The target is bacterial ribonuclease H, with the sequence: MTLPLVHIYCDGACSPNPGIGGWGSILVSPAHGHARKELSGAEPGTTNNRMELTAALMALRALKSPCQVQLFTDSQYVRNAFQEKWLDKWQRTGWKTAGRQPVQNADLWQALLEQTRVHQVSWNWVRGHSGHVENERADAMAVAARLALAAKLGR

The starting binder is a nanobody, numbered, like the target, sequentially along the chain: QVQLQESGGGLVQPGGSLRLSCAASGFTLKKHNTYWVRQAPGEGREWVSVILKGGGLAYYADSVKGRFTIARDNVKNTLYLLMDSLKSDDTAVYYCAAEAYNKREGEEDTHWGQGTQVTVSS

Co-folded model of the target and the binder:
């Protein structure tokens, strides 16, 4: 039997970068139930790339059992990590640079890879501002989360 | 010079309606994420709603969802907040803001209005 199909649309925002960031994720089950779940959050000292990774990670963690996942992101950082085989290299080097420092965002990348061992994740790279409706909504959610935190902090 | 100017505040009874306006000069609202923030007496600031640059997708705080509508008029270069079913909890100074957020570069140039008072009272 094939795993249940889930579509995940995710986006991150951080302004200034580094600074206050937000993330948004939308999970849609096209199968029976047509379940739709929206997740978002914010952090006061983060980066764009960390928010992009966090959006994907939190969405995958919200799945209660193994799924077949179609994940949609406009993150060039995430796309490059897969297309240019950064993840393969980092696994071979023990997630360290030549200076024995952790690879940037190694914590989030390792957590994300653990999720890809539980779920069958297919990554789909969407163009920013291309009219991809669910990713545009995820962007709005990330922006709203960031703005809400900024207001709370008096910014 | 860049400027945002709010108007339309005032005193209204519970259940009433108001329309706030925020006129922009010196820049084009459509190219910015534009939003409303409010601050009640003795409280911190609370984000209310945003309308995104370009296509104008809108998002709302839970406290106002279904009662408030944000809209942008690109011809008049003006942001609106239509407030229906007002409650005493909505009493606050309302500020409009615009940011030139570039997701790829993370740059921001946020402009703020001076605020307009909304009072919901019997």
């Amino acid at each position: 039997m094939t795993l249940p199909l889930v579509h995940i649309y995710c986006d991150g925002a951080c302004s200034p970068n580094p600074g206050i960031g937000g993330w948004g994720s939308i999970l849609v089950s096209p199968a029976h139930g047509h379940a739709r779940k929206e997740l978002s959050g914010a952090e006061p000292g983060t980066t764009n790339n960390r928010m992009e990774l966090t959006a994907a990670l939190m969405a995958l963690r919200a799945l209660k059992s193994p799924c077949q996942v179609q994940l949609f992101t406009d993150s060039q950082y995430v796309r490059n990590a897969f297309q240019e085989k950064w993840l393969d290299k980092w696994q071979r080097t023990g997630w360290k640079t030549a200076g024995r420092q952790p690879v940037q965002n190694a914590d989030l990348w390792q957590a994300l890879l653990e999720q890809t061992r539980v779920h069958q994740v297919s990554w789909n790279w969407v163009r920013g501002h291309s009219g991809h409706v669910e990713n545009e909504r995820a962007d709005a959610m990330a922006v709203a989360a960031r703005l809400a935190l900024a207001a709370k902090l008096g910014r | 010079q860049v400027q945002l100017q709010e108007s339309g505040g005032g005193l209204v009874q519970p259940g009433g309606s108001l329309r706030l306006s925020c006129a922009a000069s010196g820049f084009t609202l459509k190219k910015h994420n534009t939003y409303w923030v409010r601050q009640a007496p003795g409280e911190g600031r609370e984000w209310v709603s945003v309308i995104l640059k370009g296509g104008g997708l809108a998002y709302y705080a839970d406290s106002v969802k279904g009662r408030f509508t944000i809209a942008r008029d690109n011809v008049k270069n003006t942001l609106y907040l239509l407030m229906d079913s007002l409650k005493s909890d909505d009493t606050a100074v309302y500020y409009c803001a615009a940011e030139a957020y570039n997701k790829r570069e993370g740059e921001e140039d946020t402009h703020w209005g001076q605020g307009t008072q909304v009072t919901v009272s019997s």

All structures here are models, and the effects on binding are predicted from them rather than measured.

The first mutant combines L52→T and G54→K in the binder's CDR2. L52 lies against the target's helical A140 and V143, while G54 has no steady partner. The pair is predicted to strengthen binding, and the mutant becomes the reference, the design on which further mutants are built and judged. T52 keeps both contacts, and K54 forms salt bridges with the target's D11, D74 and D139. A positive charge suits that acidic cluster, though its contribution cannot be separated from the threonine's.

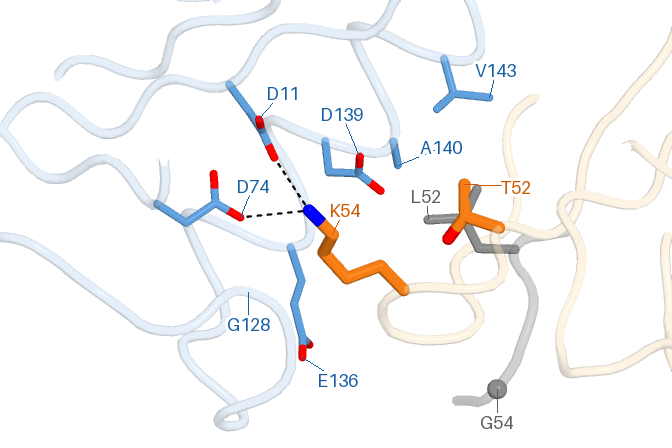
L52→T and G54→K near the target's D11, D74, D139, A140 and V143, with old side chains gray, new ones orange and target residues blue. Here and below, any dashes link polar atoms that lie close in one sampled model; the text follows the consensus of the predictions, so the two can differ.

At the same positions, T52→W replaces the threonine on the target's A140 and V143, and K54→Y replaces the lysine among the aspartates. Predicted affinity falls sharply, and the reference stands. The model cannot place this binder reliably, so there are no contacts to interpret. Crowding by the rings and loss of the charge are both plausible causes.

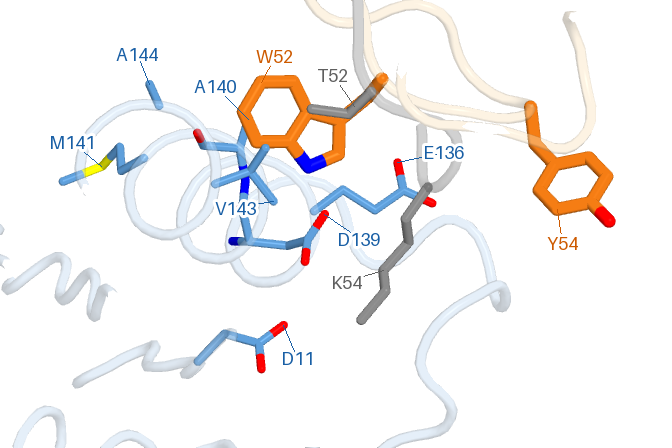
T52→W and K54→Y laid onto the reference pose, beside the target's D11, D139, A140 and V143.

Y59→L, further along CDR2, removes a tyrosine that hydrogen-bonds to the target's R137 and covers A140, M141 and A144. The mutation is computed to be favorable and is carried forward. Leucine keeps the nonpolar contacts without the hydrogen bond, which suggests that this patch of alanine and methionine suits an aliphatic side chain better than a phenol.

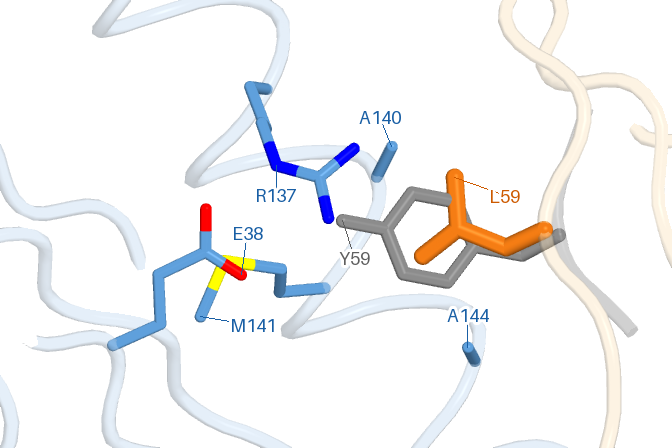
Y59→L against the target's R137, A140, M141 and A144.

In CDR3, E99→D shortens the acid paired with the target's R146, and G106→L replaces a glycine that grazes the target's N17. Together they are predicted to destabilize the complex greatly, and neither is kept. D99 retains the salt bridge and L106 finds no steady partner, but the binder shifts. CDR3 gains contacts, while the binder's R45, V50 and T52 lose the target's A151, L147 and V143, respectively. The shorter acid or a less flexible loop may pull the binder out of register with the helix.

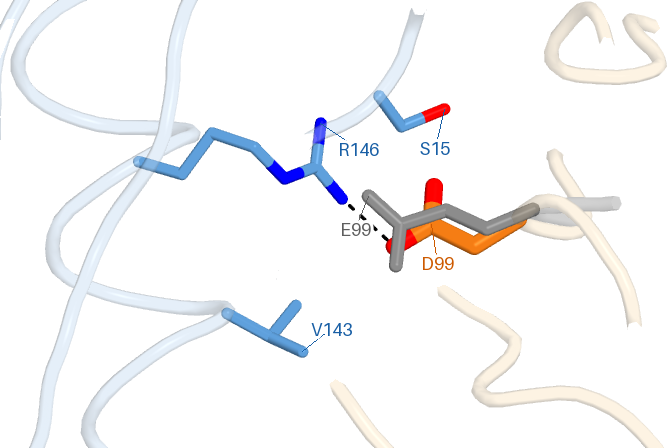
E99→D near the target's S15, V143 and R146, with the reference binder laid onto the new pose.

Y35→V trims a CDR1 tyrosine that rests on the target's L147. Predicted affinity falls steeply, so the tyrosine stays. Valine still touches L147, and the contacts alone do not explain the loss. Perhaps a broad ring buries the leucine more fully.

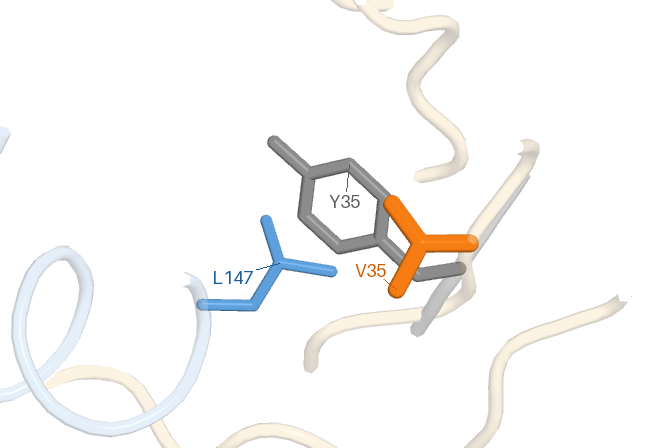
Y35→V beside the target's L147.

The next mutant pairs N33→W in CDR1 with K54→Y. In the reference, N33 touches the target's V143, and K54 pairs with the target's D74 and leans on D139. Predicted binding is essentially unchanged, and the reference is retained. W33 spreads over the target's D139, A140 and V143, while Y54 meets the target's H129 and hydrogen-bonds to it. These gains may offset the lost salt bridge. Since Y54 is tolerated here, W52 looks the likelier culprit in the earlier aromatic pair.

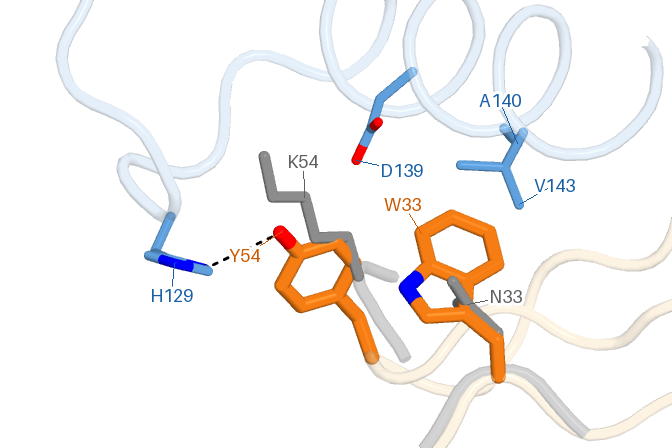
N33→W and K54→Y near the target's H129, D139, A140 and V143, with the reference binder laid onto the new pose.

T52→S takes a methyl group from the residue on the target's A140 and V143, and G55→H enlarges a CDR2 glycine that brushes the target's E136. The combination is predicted to weaken binding and is set aside. Both new side chains hydrogen-bond to E136, but the binder moves, losing its K54 bridge to D74, its V50 contact with L147 and its R45 contact with A151. The new polar contacts apparently do not repay those losses.

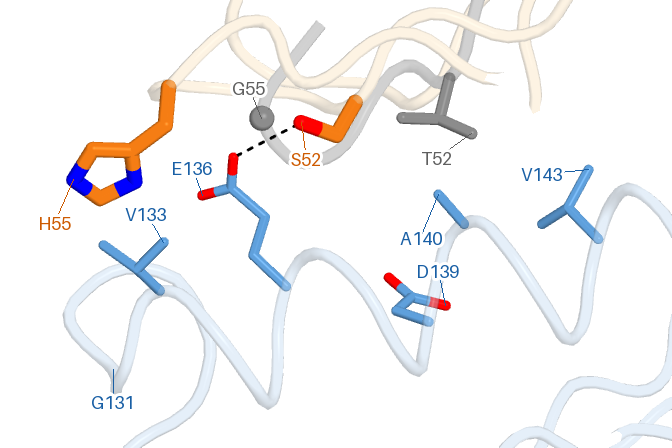
T52→S and G55→H among the target's V133, E136, A140 and V143.

Y35→W enlarges the ring on the target's L147, while E108→V changes a CDR3 residue that only skims the target's S15. Predicted affinity rises, and both mutations enter the reference. W35 still sits on L147, and V108 remains marginal. Better coverage of the leucine by the indole would fit the loss seen with valine at 35, although removing the charge at 108 could also contribute.

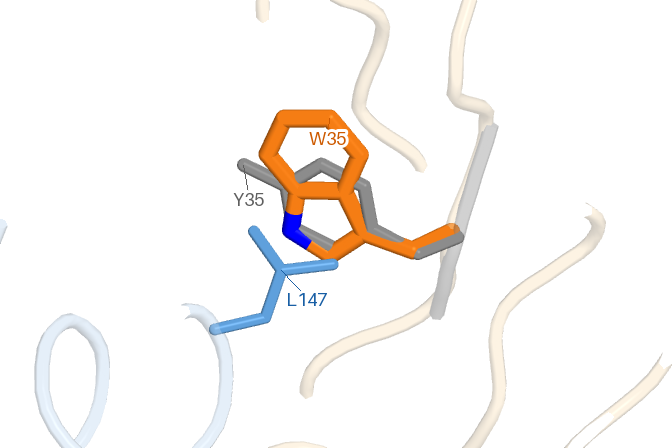
Y35→W against the target's L147.

V50→A shrinks a CDR2 residue that also contacts the target's L147, and G55→Y puts a ring on the glycine near the target's E136. This mutant is computed to be strongly unfavorable and is dropped. A50 hardly reaches L147. Y55 lies against the target's H129 and E136, and the binder's L57 loses touch with R137. Looser packing around L147 is a likely cost, but replacing the glycine may matter too.

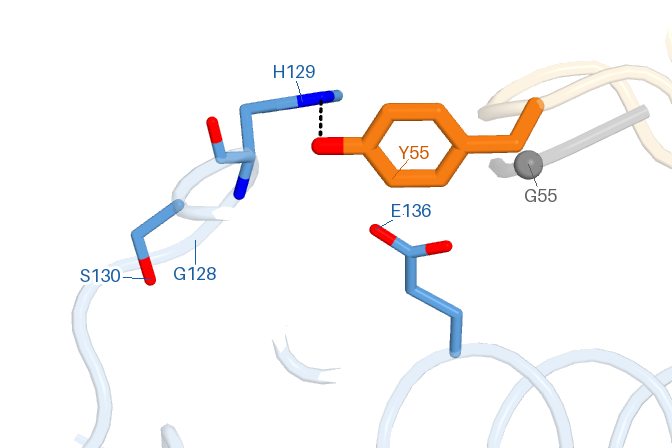
G55→Y near the target's H129 and E136.

L57→N puts an amide in place of a CDR2 leucine lying across the target's E136, R137 and A140. Predicted affinity holds roughly level, and the reference keeps its leucine. N57 touches only A140, while the binder's V50 picks up the target's A144. The leucine's contacts with the charged residues therefore seem to be worth little.

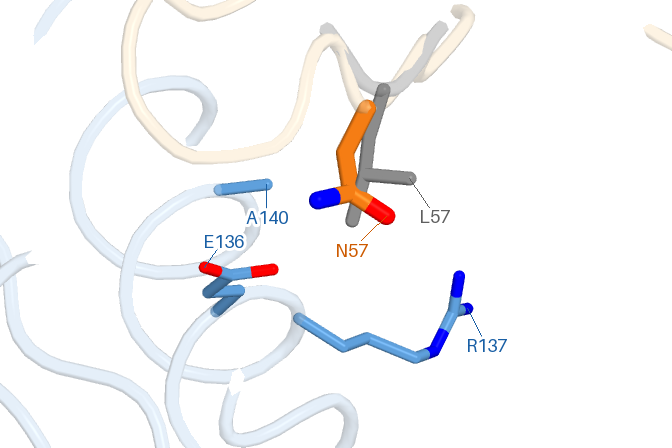
L57→N beside the target's E136, R137 and A140.

T52→M and L59→M introduce methionines where threonine meets the target's A140 and V143 and leucine meets its A140, M141 and A144. The computed effect is about neutral, leaving the reference as it is. Both methionines preserve those contacts, and M52 also reaches the target's D139, but the binder's K54 loses its hold on the aspartates. Added packing may balance that loss, or the salt bridges may be worth less than they appear.

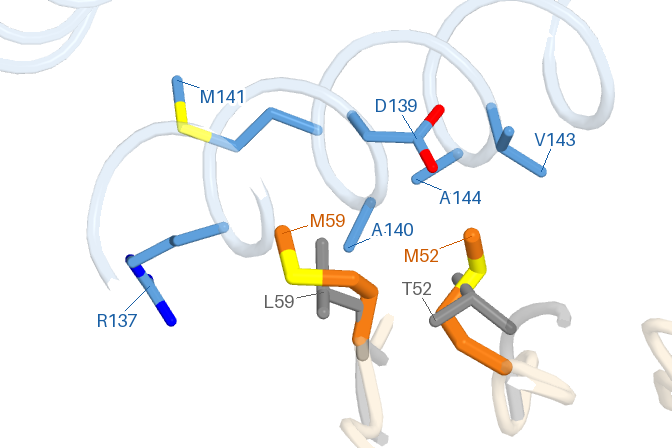
T52→M and L59→M along the target's D139, A140, M141, V143 and A144.

Facing the same stretch of target helix, from A140 to A144, T52→S is now combined with L59→Y. The pair is predicted to destabilize the complex and is not retained. S52 keeps the target's A140 but loses V143, and Y59 touches A140 and M141 but misses A144. Restoring tyrosine undoes a mutation computed to be favorable, so the serine's own cost is uncertain.

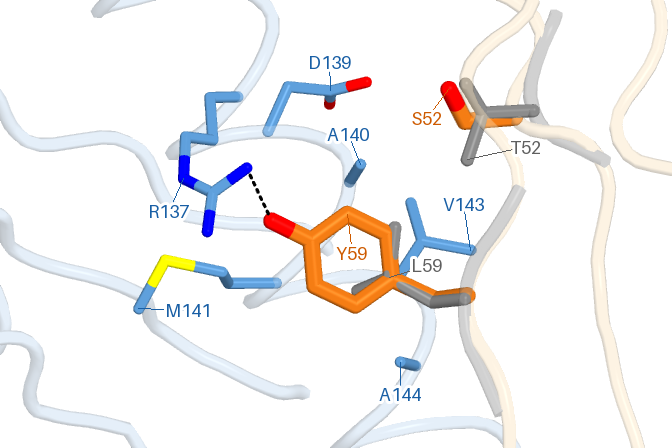
T52→S and L59→Y facing the target's A140, M141, V143 and A144.

V108→Q makes the residue at the fringe of the target's S15 polar again. Predicted binding scarcely moves, and valine stays. Glutamine is just as peripheral. This indifference points to W35 as the likelier source of the earlier gain, though neither valine nor glutamine carries the original charge.

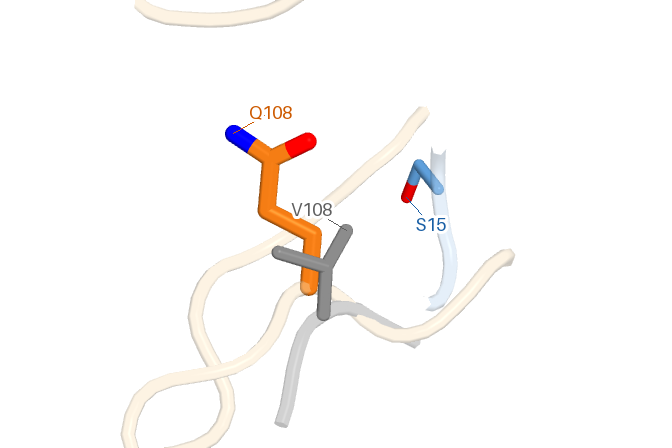
V108→Q near the target's S15.

V50→I adds one carbon to the valine against the target's L147. This is predicted to weaken binding severely, so the reference is unchanged. I50 contacts the target's V143 instead, while the binder's T52 loses V143 and its K54 loses the bridges to D11 and D74. The space seems closely fitted to valine, so that even a little extra bulk disturbs the neighboring contacts.

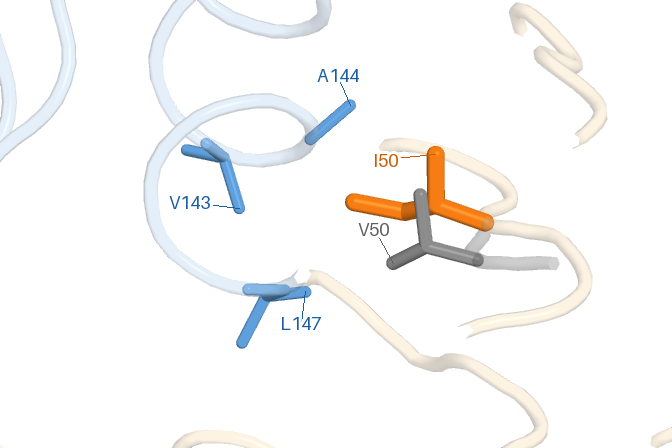
V50→I among the target's V143, A144 and L147.

W35→S and V50→S replace two residues bearing on the target's L147 with small polar ones. Predicted affinity falls far below that of the reference, and both are discarded. No reliable bound arrangement emerges. The probable reason is that serines cannot supply the nonpolar surface that buries the leucine.

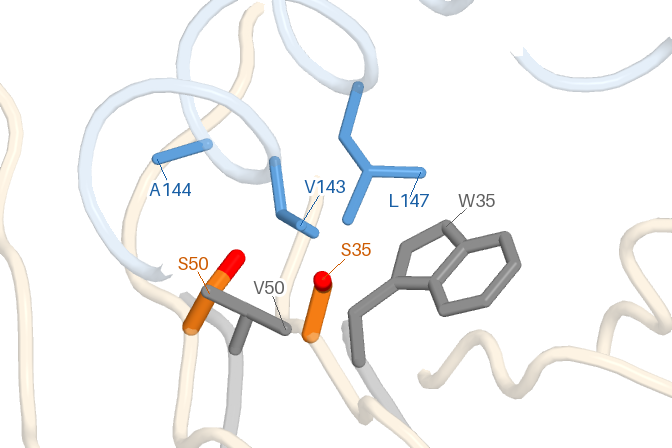
W35→S and V50→S near the target's V143, A144 and L147.

L57→Y changes the leucine over the target's E136, R137 and A140, and L59→G removes the side chain covering its A140, M141 and A144. The mutant is computed to be highly unfavorable and is not adopted. Y57 touches only E136, and G59 makes no lasting contact. Given that position 57 tolerates asparagine, uncovering the patch beneath 59 is the likelier cause, though a poor fit of the tyrosine cannot be excluded.

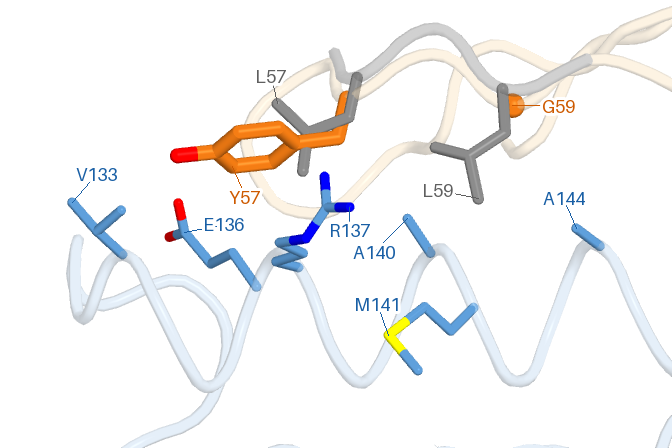
L57→Y and L59→G along the target's E136, R137, A140, M141 and A144.

The best design overall carries Y35→W, L52→T, G54→K, Y59→L and E108→V, and is predicted to bind far more strongly than the start. Its sequence is: QVQLQESGGGLVQPGGSLRLSCAASGFTLKKHNTWWVRQAPGEGREWVSVITKKGGLALYADSVKGRFTIARDNVKNTLYLLMDSLKSDDTAVYYCAAEAYNKREGEVDTHWGQGTQVTVSS

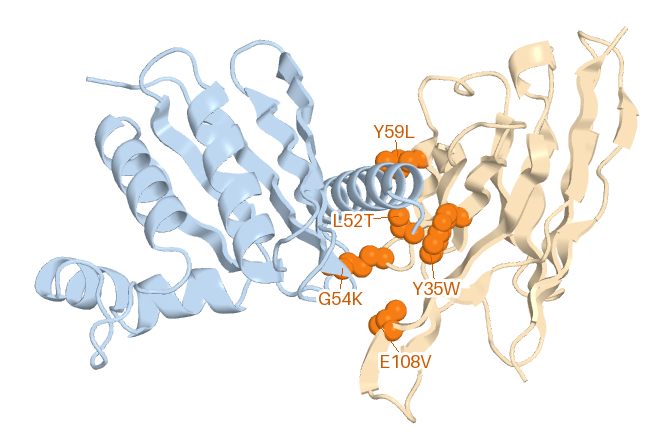
The whole final complex, with the target pale blue, the binder pale orange and side chains that differ from the start as orange spheres.

The predictions favor a binder that fits closely along the target's helical face from E136 to A151, especially around L147. There they prefer a large aromatic at binder position 35, with tryptophan in the best design, and valine at 50. The unmutated framework residues W47 and R45 extend this surface over the target's A144, L147, A148 and A151. Binder position 59 does best with an aliphatic side chain such as leucine, and threonine suits 52, with methionines tolerated at the two together.

Complementary charges flank this core. The binder's E99 pairs with the target's R146, and its K54 with D11 and D74, although the lysine's bridges appear exchangeable for other contacts. Binder positions 57 and 108 accept polar amides. The predictions argue against small residues at 35, resizing 50 and stripping the side chain from 59. On evidence from paired mutations only, they also discourage tryptophan or serine at 52, bulky residues at 55, and CDR3 changes that gain loop contacts at the expense of packing on the helix.